Target, a glycosyltransferase: MKVSIVVPCFNEEKTVPLFFDEVEKFKGAHEFEYLFIDDGSKDGTLAAIKKLAAAYPYVRFVSFSRNFGKEAALYAGLQASTGDLVTVMDVDLQDPPELLPEMINR

Starting nanobody (VHH), numbered sequentially along the chain: QVQLVESGGGLVQAGGSLRLACIASGRLNIINAMAWFRQAPGKEREFVAAISFISGSTYYGESVKGRFTISRDNAKNTVYLQMNRLKPEDTAVYFCAANVRLTIRLSSEEKYLFWGQGTQVTVSS

Every verdict on binding here came from assessing predicted structures by computation, not from measurement.

## Mutant 1: N29S

The binder's N29, in CDR1, hydrogen-bonded to the backbone of target D84. The calculation was indifferent to N29S, and the starting design remained the parent sequence. Serine gave up that bond and only grazed target R106, suggesting that the bond contributed little in this setting.

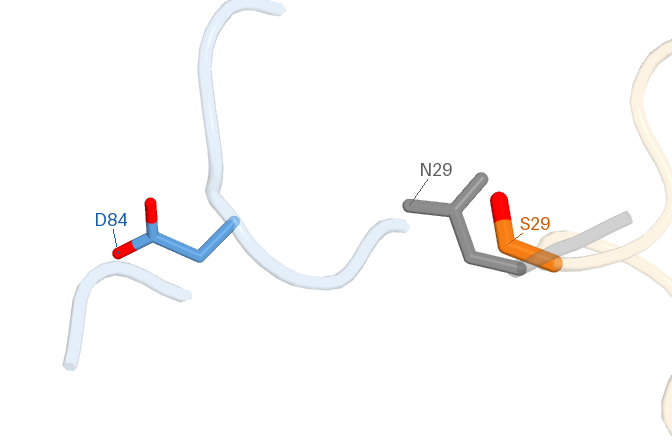
Close-up of N29S near target D84, with the old side chain gray, the new one orange and the target blue. In every panel, a dashed line is a polar contact in that particular model; the discussion ignores those that don't recur across predictions.

## Mutant 2: L102D/K111H

In CDR3, L102 made a backbone-to-backbone hydrogen bond with target V88 and nestled against target M89, L99, L100 and M103. Binder K111 formed a salt bridge with target D90. L102D/K111H was strongly disfavored and was dropped. No reliable binding arrangement emerged. Placing a carboxylate in a hydrophobic patch was the likeliest problem, because it would shed water without gaining polar partners, but the mutations were not tested separately.

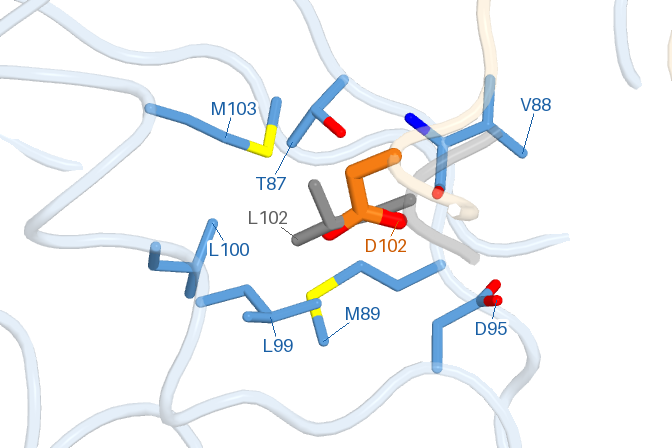
L102D with target T87, V88, M89, D95, L99, L100 and M103.

## Mutant 3: F53L/K111M

The backbone of F53, in CDR2, hydrogen-bonded to target R106, while binder K111 paired with target D90. F53L/K111M was expected neither to help nor to hurt, so the parent sequence stood. L53 only brushed R106, and M111 had no lasting contact. Binder R105 picked up a salt bridge to D90, which may have compensated for the missing lysine.

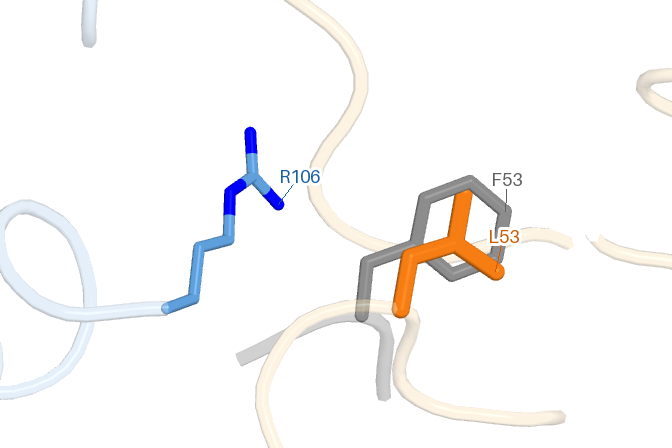
F53L beside target R106.

## Mutant 4: N32H/S55G

N32 in CDR1 hydrogen-bonded to target T87, whereas S55 in CDR2 had no consistent partner. The calculation favored N32H/S55G, and both mutations entered the parent sequence.

H32 lay against target T87 and M103 and hydrogen-bonded to target R106 and the V86 backbone. In CDR3, the backbones of V100 and L102 gained bonds to T87, and V100 settled against target V88, although K111 lost its bridge to target D90. Histidine offers both a flat packing surface and polar nitrogens, which probably suited this mixed site. A contribution from G55, still without steady contacts, could not be excluded.

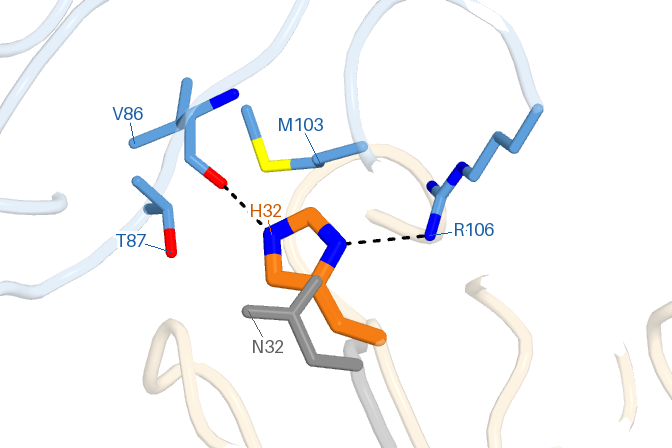
N32H among target V86, T87, M103 and R106.

## Mutant 5: I54L/L113Y

I54 in CDR2 rested on target E102 and M103, and L113 in CDR3 on the helical target residues E71, L74 and Y75. I54L/L113Y was expected to hurt considerably and was not kept.

L54 touched target M103 and R106. Y113 contacted target E71, L74 and L78 and hydrogen-bonded to the E71 backbone, but both it and binder F114 lost Y75. The bulkier ring may have disturbed the fit along the helix despite its added bond, though the reshaped side chain at 54 could also have mattered.

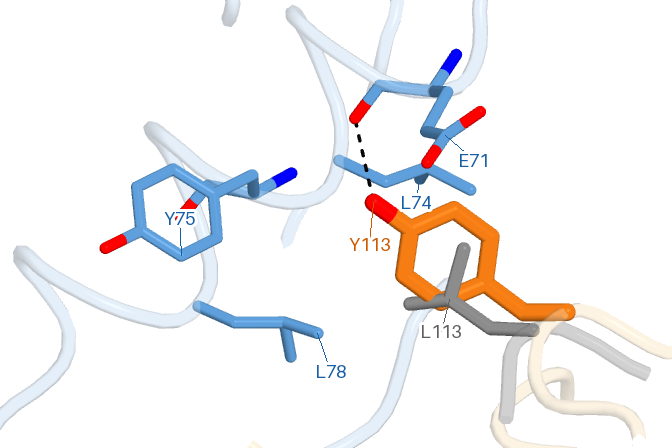
L113Y with target E71, L74, Y75 and L78.

## Mutant 6: I31Y/V100G

I31 in CDR1 bonded through its backbone to target R106. V100 in CDR3 made backbone hydrogen bonds to target T87 and V88 and also leaned on V88. I31Y/V100G was heavily disfavored, leaving the parent sequence unchanged.

G100 kept the bonds but lost the packing, and Y31 merely grazed target V86. Binder H32 lost its contacts with target V86, T87 and M103. Binder N29 gained a backbone bond to V86, and binder I104 reached target D95 and P96, apparently without making up the loss. Glycine may have loosened CDR3, or tyrosine may have displaced its neighbor H32.

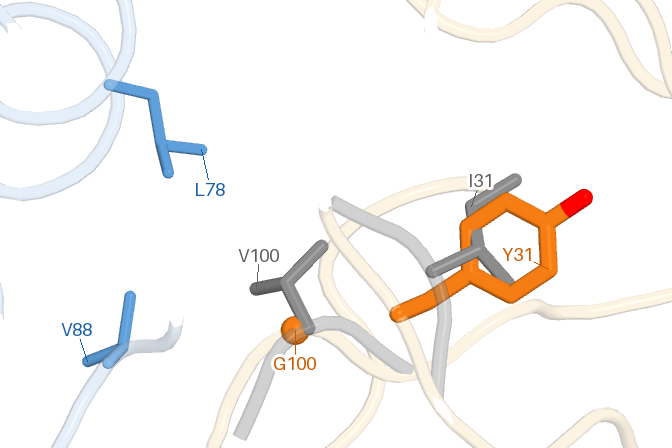
V100G and I31Y with target L78 and V88.

## Mutant 7: F53Q

In the current parent sequence, binder F53 made only glancing contact with target R106. F53Q was disfavored by the calculation and set aside. Glutamine held no steady contact, but so small a difference did not explain the result.

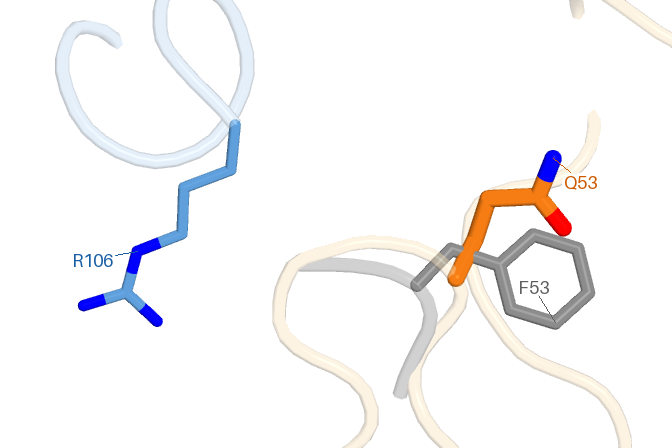
F53Q near target R106.

## Mutant 8: H32N/M34I

Binder H32 engaged target V86, T87, M103 and R106, while M34, also in CDR1, had no regular target contact. H32N/M34I was expected to hurt, and the parent sequence was retained. Asparagine hydrogen-bonded to T87 and R106 but lacked the ring's packing and its bond to V86. Since G55 was still present, this supported a role for histidine in mutant 4, although M34I clouded the comparison.

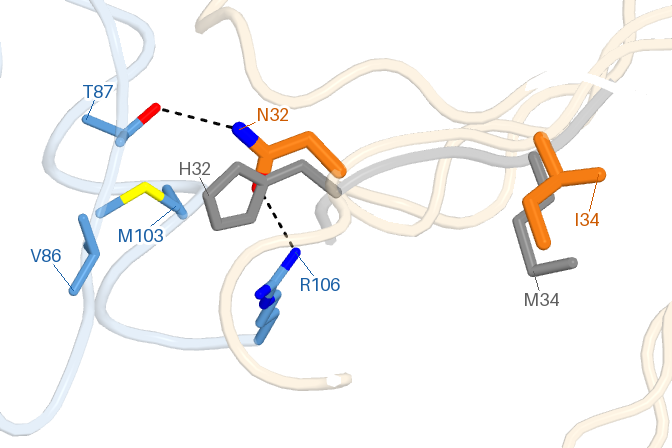
H32N and M34I with target V86, T87, M103 and R106.

## Mutant 9: L113K

Binder L113 sat against target E71, L74 and Y75. The calculation strongly disfavored L113K, which was discarded. The nanobody could no longer be placed with confidence. Although lysine might in principle pair with E71, this single mutation suggested that the helix needed a compact hydrophobic partner, a reading also consistent with the tyrosine in mutant 5.

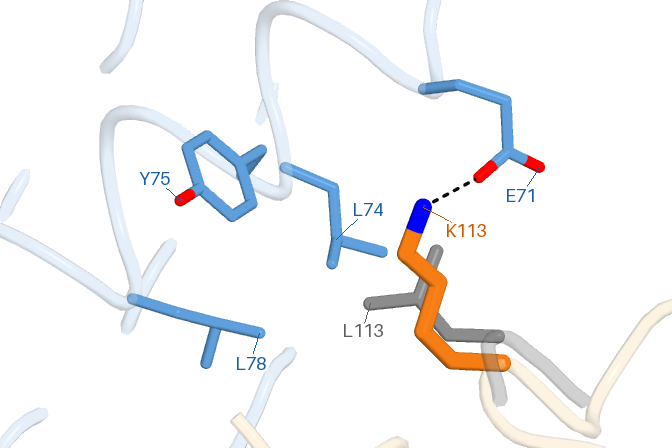
L113K beside target E71, L74, Y75 and L78.

## Mutant 10: I54K/L102E

Binder I54 touched target E102 and M103. Binder L102 covered target M89, L99, L100 and M103, with its backbone bonded to target T87 and V88. I54K/L102E was expected to hurt badly and went no further. The prediction offered no dependable complex to inspect. As in mutant 2, an acid facing the hydrophobic patch was a plausible cause, though lysine at 54 may have added to the damage.

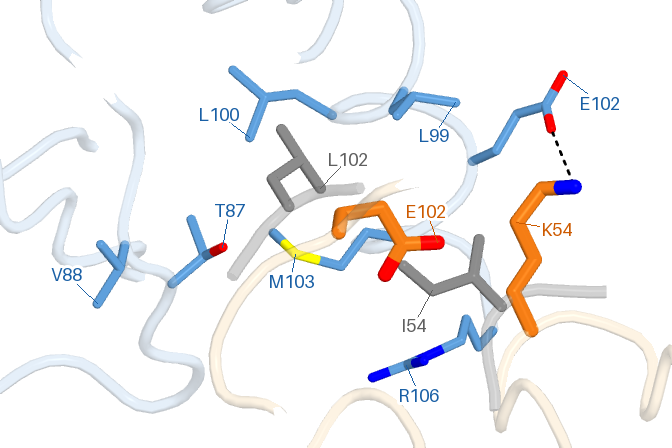
L102E and I54K with target T87, V88, L99, L100, E102, M103 and R106.

## Mutant 11: I30H/R101Y

I30 in CDR1 contacted target L78 and V86. R101 in CDR3 lay on target V88 and formed a salt bridge with target D90, but was also near the positive charge of target K70. I30H/R101Y was favored by the calculation and became the parent sequence.

H30 kept the same partners, while Y101 spread across target K70, L74, V88 and D90. Binder Q1 reached target Y75, and binder N29 gained bonds to the backbones of target G83 and V86. Broader packing and relief of charge repulsion probably outweighed the lost salt bridge, though this pair alone could not assign the credit.

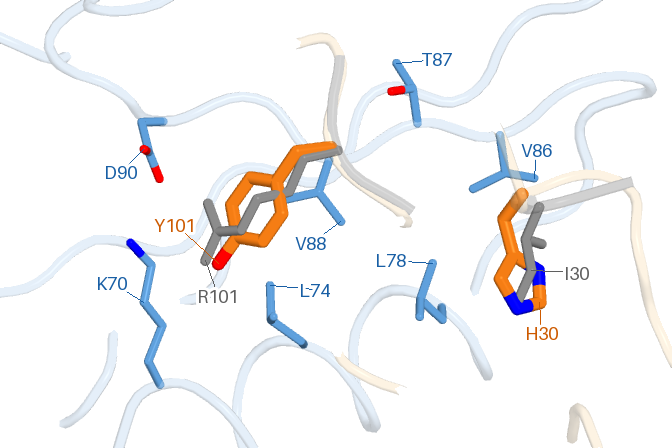
R101Y and I30H with target K70, L74, L78, V86, T87, V88 and D90.

## Mutant 12: F53D/Y101W

Binder F53 skimmed target R106, and binder Y101 covered target K70, L74, V88 and D90. F53D/Y101W was sharply disfavored, so neither mutation was kept. No trustworthy bound structure resulted. Tryptophan may have been too large for the site, but the earlier result for F53Q made a polar residue at 53 suspect too.

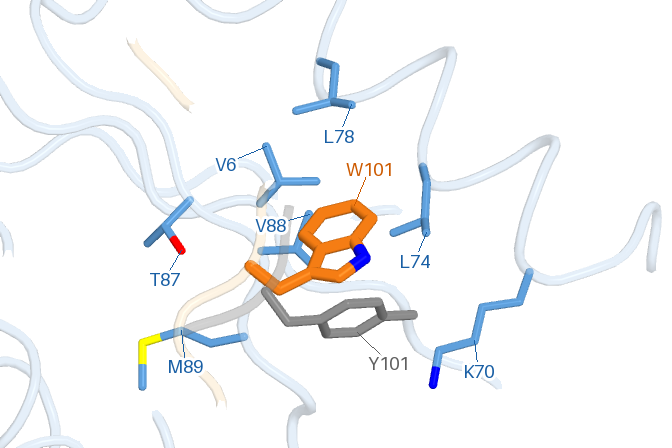
Y101W laid onto the parent sequence's pose, with target V6, K70, L74, L78, T87, V88 and M89.

## Mutant 13: H30I/T103S

Binder H30 rested on target L78 and V86, while T103 in CDR3 both hydrogen-bonded to and pressed against target D95. H30I/T103S made no appreciable difference to the calculation and was not adopted. I30 kept both partners, and S103 preserved the bond without the packing. Unless the two effects cancelled, a hydroxyl sufficed at 103, and the gain in mutant 11 probably owed more to tyrosine than to histidine.

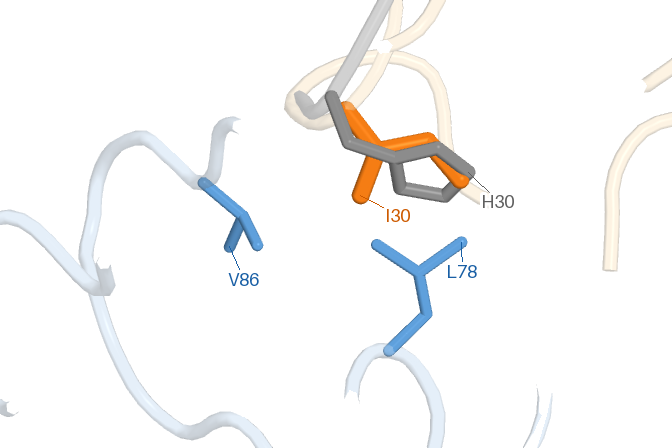
H30I against target L78 and V86.

## Mutant 14: H30V

Binder H30, still against target L78 and V86, was now changed alone. H30V was expected to help and was carried into the parent sequence. Valine touched the same two residues, while binder Q1 moved from target Y75 to L78 and binder F114 also gained L78. Being nonpolar and smaller than histidine or isoleucine, valine may have suited this surface while leaving its neighbors room to close in.

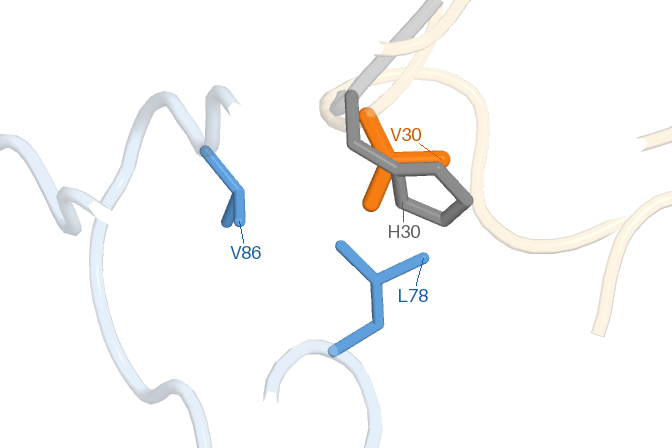
H30V against target L78 and V86.

## Mutant 15: N29L/I31M

By now, binder N29 hydrogen-bonded to the backbones of target G83, D84 and V86, and the backbone of binder I31 bonded to target R106. The calculation disfavored N29L/I31M by a wide margin, and the parent sequence stayed as it was.

M31 kept its bond, but L29 traded all of its bonds for contact with target L85. Binder Q1 also lost target L78, and binder Y101 lost target K70. Leucine's side chain cannot hydrogen-bond, which likely mattered here, though M31 may have contributed. The tolerated N29S had introduced a small polar residue, and had done so before this fuller network formed.

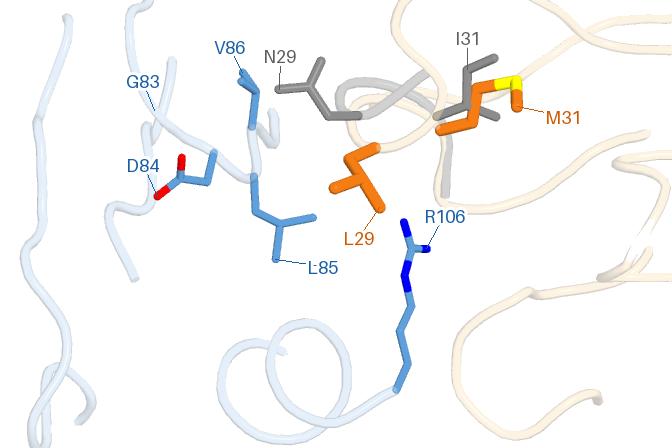
N29L and I31M with target G83, D84, L85, V86 and R106.

## Mutant 16: Y101L

Binder Y101 spanned target K70, L74, V88 and D90. Y101L was expected to hurt greatly and was rejected. Leucine retained only V88, and the neighboring binder L102 lost its backbone bond to target T87. Being uncharged and hydrophobic thus seemed insufficient at 101, where the reach and flat face of tyrosine probably mattered.

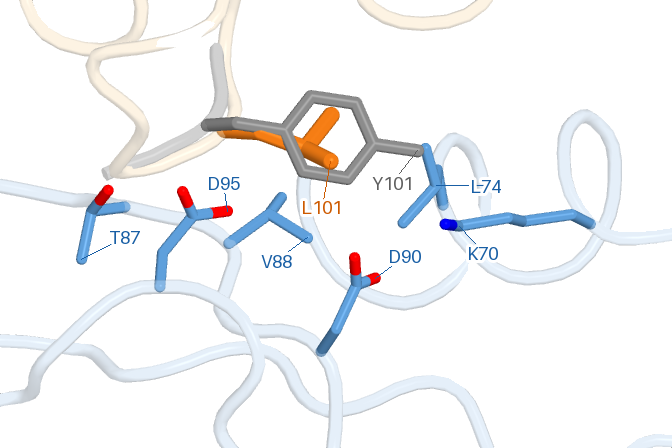
Y101L with target K70, L74, T87, V88, D90 and D95.

## The resulting design

The best design overall was mutant 14, carrying I30V/N32H/S55G/R101Y relative to the start. The calculation favored it strongly over the starting nanobody, and its interface was predicted with confidence.

Final sequence: QVQLVESGGGLVQAGGSLRLACIASGRLNVIHAMAWFRQAPGKEREFVAAISFIGGSTYYGESVKGRFTISRDNAKNTVYLQMNRLKPEDTAVYFCAANVYLTIRLSSEEKYLFWGQGTQVTVSS

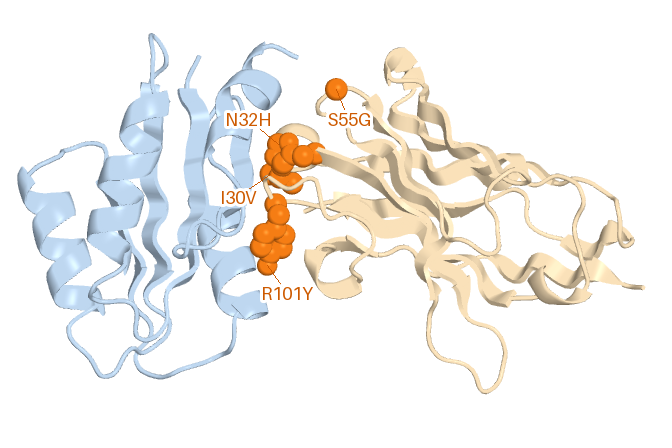
The whole final complex, with the target pale blue, the binder pale orange and the side chains that differ from the start as orange spheres.

## What the predictions favored

The predictions favored a binder that hydrogen-bonded along the target's V86 to V88 strand and covered the hydrophobic surfaces beside it. In CDR3, that meant valine at 100 against target V88, tyrosine at 101 reaching target K70 and D90, leucine at 102 in the patch around target M89 and M103, and leucine at 113 on the helix bearing target L74 and Y75. In CDR1, they favored a small polar residue at 29, a compact valine at 30 and a histidine at 32 that could both pack and hydrogen-bond. Binder K111 appeared replaceable, and serine was tolerated at 103.

The clearest things to avoid in the binder, each disfavored on its own, were lysine at 113, leucine at 101 and, less severely, glutamine at 53. Acids at 102 or 53, glycine at 100, tryptophan at 101, tyrosine at 113, leucine at 29 and the replacements tried for I31 and I54 were also predicted to be poor choices, but only as members of pairs, so their individual costs remained uncertain.